# Mutations in a minibinder against a bacterial Rieske domain protein

The starting design is a 67-residue minibinder with three helices, modelled against a bacterial Rieske domain-containing protein.

Target sequence: MSTGNMVDVARAGDLAPNRALKIEVESQDIALVRCDEGFFAIGNRCSHADVDLSEGEVEGCAIECWLHGSQFDLRTGEPLSLPALQPVPIYRVDVVGDGDDARVWIDPTPQLHSSSE

Starting design: SFNKERLEFYKRKAGNGLEKEVEIALSEAGDDIFTEEQKKIYKKQLKKFLKRMIKRYEKYVKEEENQ

A model of the two together, with the target as the first chain:
């Protein structure tokens, strides 16, 4: 029995580079983000304020919250700037196939940060 | 429009003054969480952020008006 469930959420070509898309998977809002390094998935709620990170700007391998300008690293979920002080959850992403018709899969089980006990 | 509302939002924050807006944003995390040095750092960050957003949304609004 699998401990995680990958869910097919998008066609790769439907998300332009340096853009984010709000995805709901198993009652979780997830920001699917495309940058030059590929596809990443993070919790869609900014850790500082109750707004959607998918509405923010993608710069490099980071996303910037539109409300107060907190930046988050797409690989780790860690805040890179104030006022956010806490990370957002990150999710495994698998891209299956090649080119624009590849399928993007997400494991909705959030990955653990350094806070495992 | 959404873009016009967002532009007015950023213009209003810039008009309120950076010191006030820093306090508003940082107080949402609770009292005395941020040091004076962090407040100075964020003040500089917020100034750059608001200028960038105003410029960006002015462009978006102008593009809407040309359609």

Helix 1 of the binder places Arg6, Phe9 and Tyr10 around target Trp66, with Arg6 also forming a salt bridge to target Glu55. Helix 2 meets target His48, His68 and Pro83. Binder Phe34, in the following loop, lies against a nonpolar patch of target Leu82, Pro83 and Leu85. Helix 3 runs from that patch past the target's Trp66 loop to its acidic Glu64 and Glu57.

None of these binders was made or assayed, so every structure and binding effect is a prediction. Each candidate is compared with the working design, the best one up to that point.

## 1. Phe34→Arg

Phe34→Arg is predicted to impair binding. The phenylalanine covers target Leu82, Pro83 and Leu85, whereas arginine makes no lasting contact. Binder Gln38 also leaves Leu82, although binder Glu28 gains a hydrogen bond to target His68. A flexible, charged side chain probably suits this nonpolar patch poorly, and Phe34 stays.

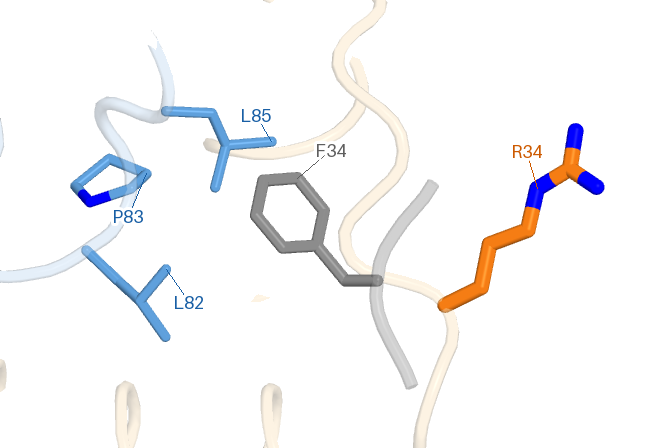
Phe34→Arg beside target Leu82, Pro83 and Leu85, with the old side chain gray, the new one orange and target residues blue. These views use one predicted model apiece and draw its polar contacts as dashes; a bond that most other predictions lack is treated as absent in the text.

## 2. Phe34→Tyr

With Phe34→Tyr, computed binding goes up. The ring keeps its contacts with target Leu82, Pro83 and Leu85 and adds a hydrogen bond to the Pro83 backbone, while binder Glu28 settles against target His48. The likely advantage is a polar anchor gained without giving up nonpolar coverage. Tyr34 enters the working design.

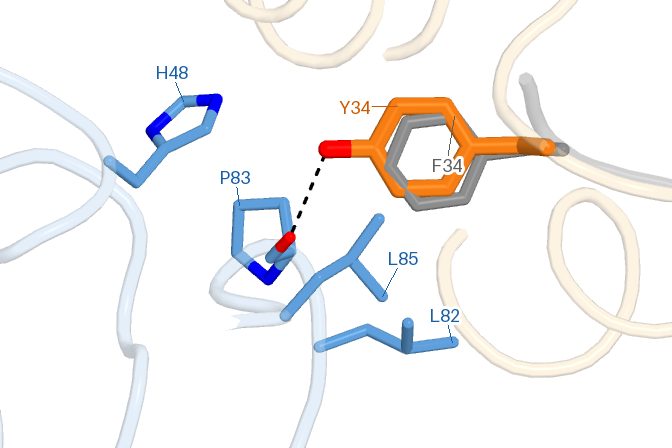
Phe34→Tyr with target His48, Leu82, Pro83 and Leu85.

## 3. Glu28→Ala

Glu28→Ala, in helix 2, is predicted to be harmless. Glutamate rests against target His48 and His68, while the much shorter alanine only grazes His48. Those contacts apparently contribute little, but removing them brings no gain, so Glu28 remains.

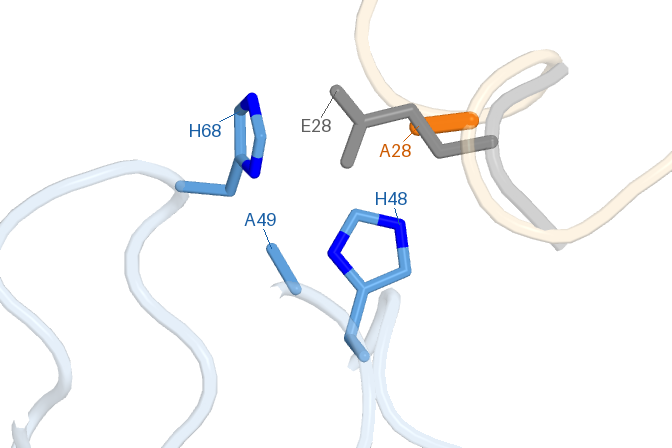
Glu28→Ala near target His48, Ala49 and His68.

## 4. Glu28→Ile + Tyr34→Leu

The modelled interface deteriorates sharply with Glu28→Ile + Tyr34→Leu. Ile28 keeps target His48 and trades His68 for Ala49. Leu34 reaches only target Leu85, losing Leu82, Pro83 and the backbone hydrogen bond. Since position 28 tolerates alanine, the missing ring is the likelier cause, though a bulky, branched isoleucine could carry its own cost. Neither mutation is kept.

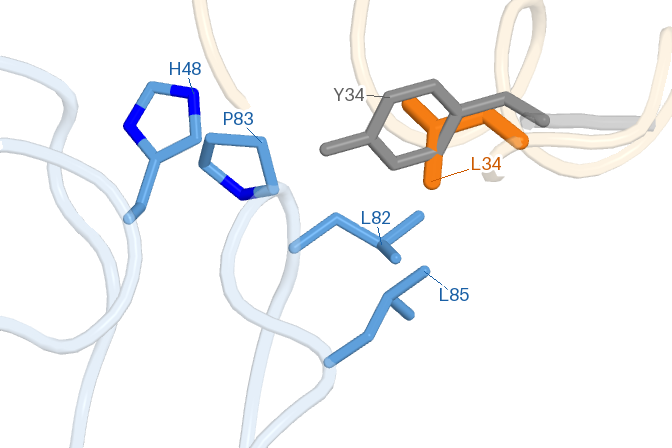
Tyr34→Leu with target His48, Leu82, Pro83 and Leu85.

## 5. Arg6→Met + Met53→Phe

Arg6→Met + Met53→Phe underperforms in silico. Met6 still touches target Trp66 but, being uncharged, cannot form the salt bridge to Glu55. In helix 3, Phe53 lies against target Glu64, which methionine only brushes, and binder Glu28 leaves target His48. Either the lost charge pair or a nonpolar ring beside a carboxylate could be responsible. The pair is discarded.

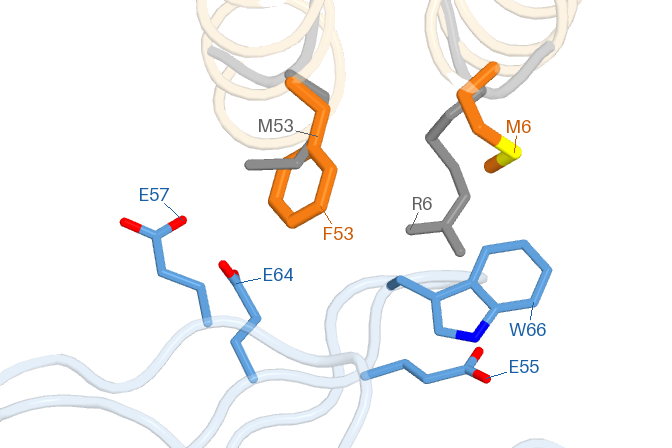
Arg6→Met + Met53→Phe with target Glu55, Glu57, Glu64 and Trp66.

## 6. Phe9→Leu + Tyr42→Val

Computed binding holds about level with Phe9→Leu + Tyr42→Val. Leu9 retains target Trp66 but loses Leu67. Val42, in helix 3, retains target Leu82 and Pro83 but lacks tyrosine's hydrogen bond to the His68 backbone. Binder Leu46 now meets His68, which may compensate. Smaller nonpolar side chains thus seem acceptable at both positions, at least together. The working design is unchanged.

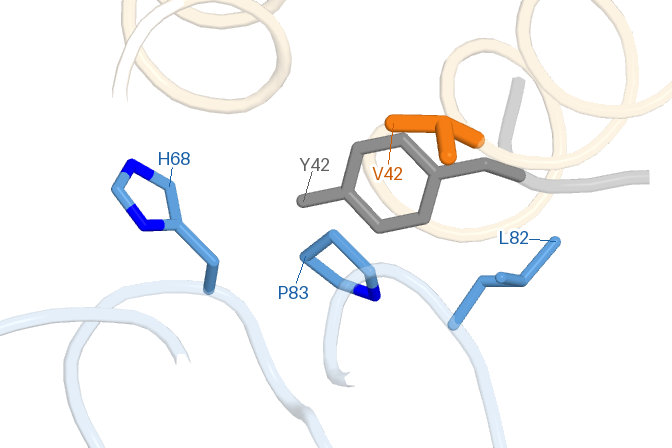
Tyr42→Val beside target His68, Leu82 and Pro83.

## 7. Tyr34→Arg + Tyr42→Phe

Tyr34→Arg + Tyr42→Phe is predicted to be very harmful. Arg34 again fails to hold the target's nonpolar patch, and binder Gln38 again leaves Leu82. Phe42 touches target His68, Leu82 and Pro83 without the backbone hydrogen bond, and binder Ala29 replaces Glu28 against target His48. Candidates 1 and 6 point to Arg34 as the main liability, although Phe42 is not examined alone. Both tyrosines stay.

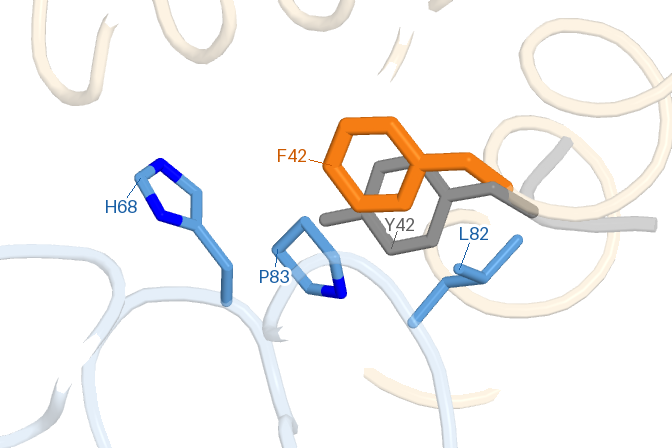
Tyr42→Phe with target His68, Leu82 and Pro83.

## 8. Tyr10→Leu

Computed binding goes down with Tyr10→Leu. In helix 1, the tyrosine forms a hydrogen bond to the backbone of target Trp66. Leucine is shorter, has no hydroxyl and makes no persistent contact, which suggests that this bond helps secure the helix. Tyr10 is retained.

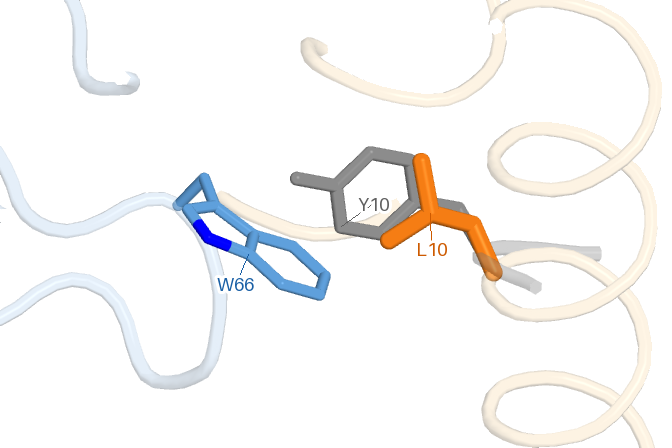
Tyr10→Leu next to target Trp66.

## 9. Gln38→His

Gln38→His performs about as well as the working design in silico. Histidine rests on target Leu82 much as glutamine does, so either polar side chain appears able to border the patch. Binder Tyr34 loses its contact with Leu82, and binder Glu28 its contact with target His48, at no evident net cost. The mutation is not adopted.

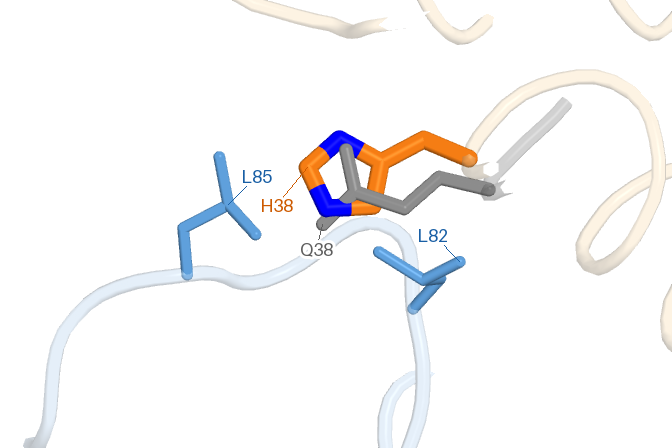
Gln38→His near target Leu82 and Leu85.

## 10. Gln45→Met + Phe49→Asn

Gln45→Met + Phe49→Asn, both in helix 3, is predicted to be harmful. Met45 exchanges a hydrogen bond to the target's Leu82 backbone for contact with Gly69. Phe49 spans target Glu64, Trp66, His68 and Gly69, whereas Asn49 offers only a hydrogen bond to Glu64.

Binder Arg6, Arg52 and Met53 gain contacts with target Glu55, Glu59 and Glu57, respectively, while binder Glu28 leaves target His48. The gains seem not to repay the lost ring and backbone bond, whose separate costs are unresolved. Both mutations are dropped.

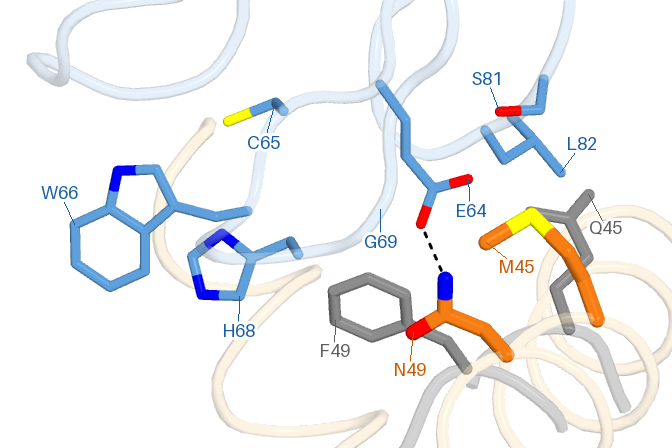
Gln45→Met + Phe49→Asn with target Glu64, Cys65, Trp66, His68, Gly69, Ser81 and Leu82.

## 11. Met53→Gln

The modelled interface improves with Met53→Gln. Like methionine, glutamine only skims target Glu64, and it adds a light touch on Trp66. The clearer change is one helical turn away, where binder Arg56 gains a salt bridge to Glu64. A polar amide may suit this acidic surface better and leave the arginine room to pair. Gln53 joins the working design.

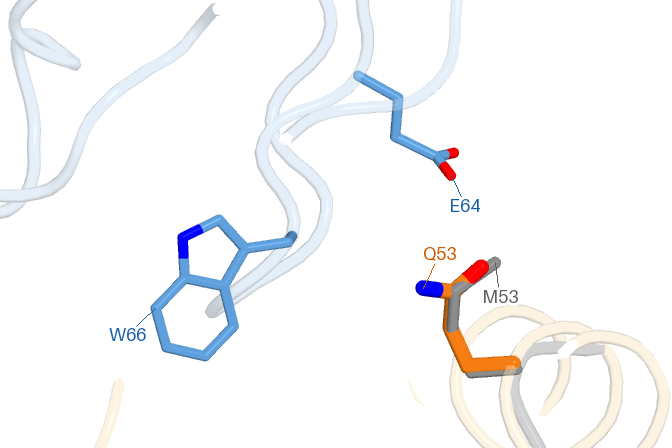
Met53→Gln beside target Glu64 and Trp66.

## 12. Arg6→Ile

Arg6→Ile underperforms in silico. Isoleucine loses both the salt bridge to target Glu55 and the contact with Trp66. In helix 3, binder Arg56 loses its salt bridge to target Glu64, and binder Tyr60 its hydrogen bond to target Glu57. Arg6, which stays, may therefore help seat the binder along the whole acidic surface.

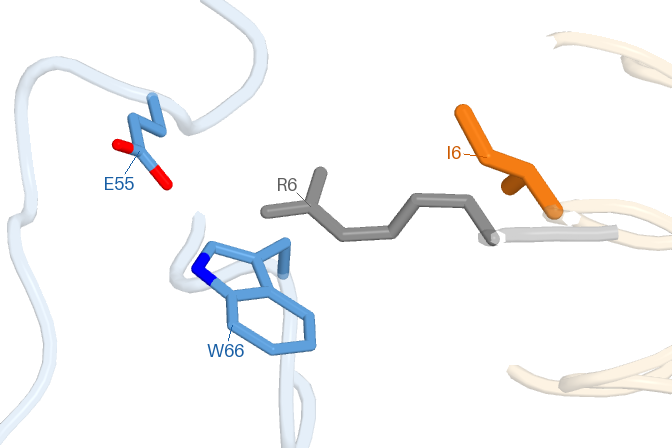
Arg6→Ile with target Glu55 and Trp66.

## 13. Asn3→Tyr + Asp31→Asn

Asn3→Tyr + Asp31→Asn is predicted to improve binding. Neither position 3 in helix 1 nor position 31 in the loop holds a contact with the target, before or after. Binder Tyr60 comes to lie against target Glu57, but the contacts do not readily explain the gain. Removing a negative charge might help near an acidic target, though neither mutation can be credited alone. Both are carried forward.

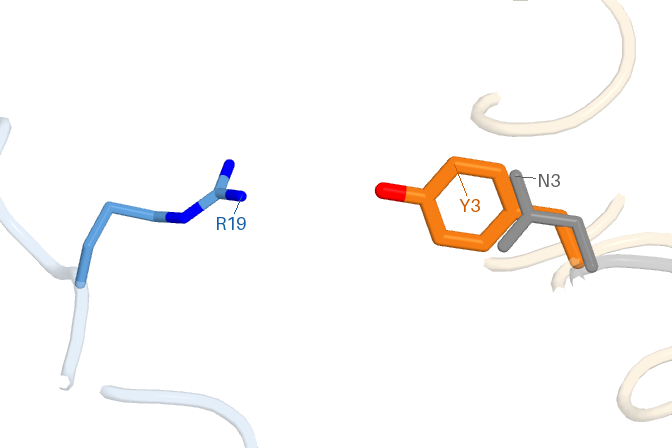
Asn3→Tyr with target Arg19.

## 14. Lys62→Glu

Lys62→Glu leaves the modelled interface essentially unchanged. The position lies late in helix 3, and neither side chain engages the target, which probably explains why a charge reversal is tolerated. The working design keeps Lys62.

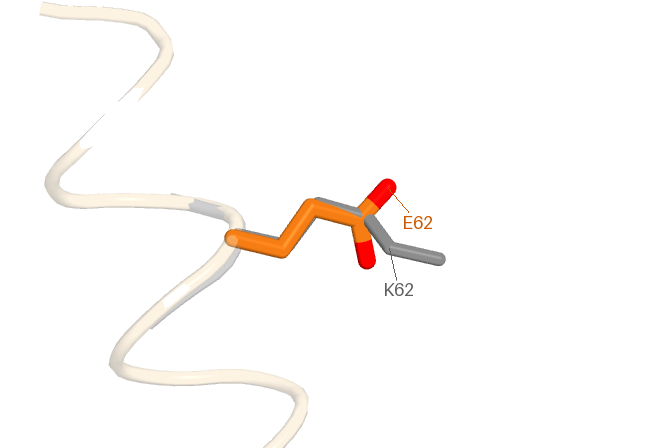
Lys62→Glu, with no target residue close enough to be drawn.

## 15. Tyr10→Trp + Phe49→Met

Computed binding goes down steeply with Tyr10→Trp + Phe49→Met. Trp10 touches target Trp66 but does not reproduce the hydrogen bond to its backbone. Met49 keeps target His68 and Gly69 while losing Glu64, Trp66 and Leu67, and binder Tyr60 disengages from target Glu57. Weakening two holds on the same target loop plausibly explains the size of the drop, but the blame cannot be divided. Neither mutation is retained.

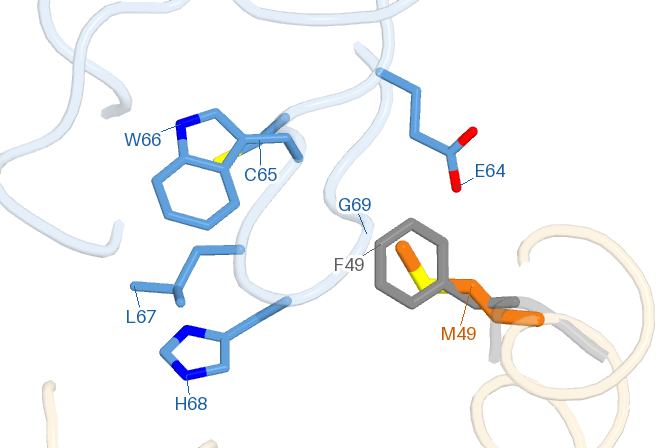
Phe49→Met with target Glu64, Cys65, Trp66, Leu67, His68 and Gly69.

## 16. Arg6→Lys

Arg6→Lys is predicted to impair binding. Lysine keeps the positive charge and the contact with target Trp66, yet forms no salt bridge to Glu55. Binder Arg56 also loses its pairing with target Glu64, and binder Tyr60 leaves target Glu57. Charge alone appears insufficient, and arginine's longer reach and broad guanidinium group probably matter. Arg6 is kept.

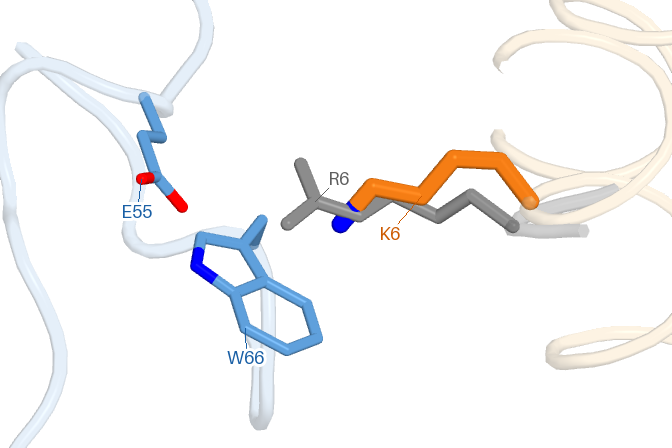
Arg6→Lys beside target Glu55 and Trp66.

## The final design and what the target favors

The best design overall is candidate 13, which carries Asn3→Tyr + Asp31→Asn + Phe34→Tyr + Met53→Gln. It far outperforms the starting design in silico, and its interface is predicted with confidence.

Final design: SFYKERLEFYKRKAGNGLEKEVEIALSEAGNDIYTEEQKKIYKKQLKKFLKRQIKRYEKYVKEEENQ

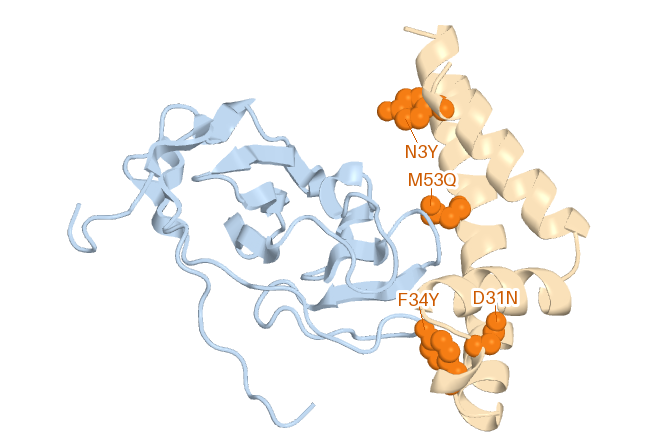
The final complex, with the target pale blue, the binder pale orange and side chains that differ from the start as orange spheres.

Over the target's Leu82, Pro83 and Leu85, the predictions favor an aromatic ring at binder position 34, preferably tyrosine, which also bonds to the backbone. At the target's Trp66 loop, they favor Tyr10 for its backbone hydrogen bond and appear to favor the broad ring of Phe49, although position 49 is only changed in pairs. Along the acidic surface, they favor Arg6 opposite target Glu55 and a polar glutamine at binder position 53. Binder Arg52 and Arg56 supply further salt bridges there but are never varied.

Binder positions 28, 38 and 62 accept the single substitutions tried, and positions 9 and 42 jointly accept smaller nonpolar residues. The predictions argue against putting a charge on the nonpolar patch, shrinking the side chains at positions 10, 34 and 49, or replacing Arg6, even with lysine.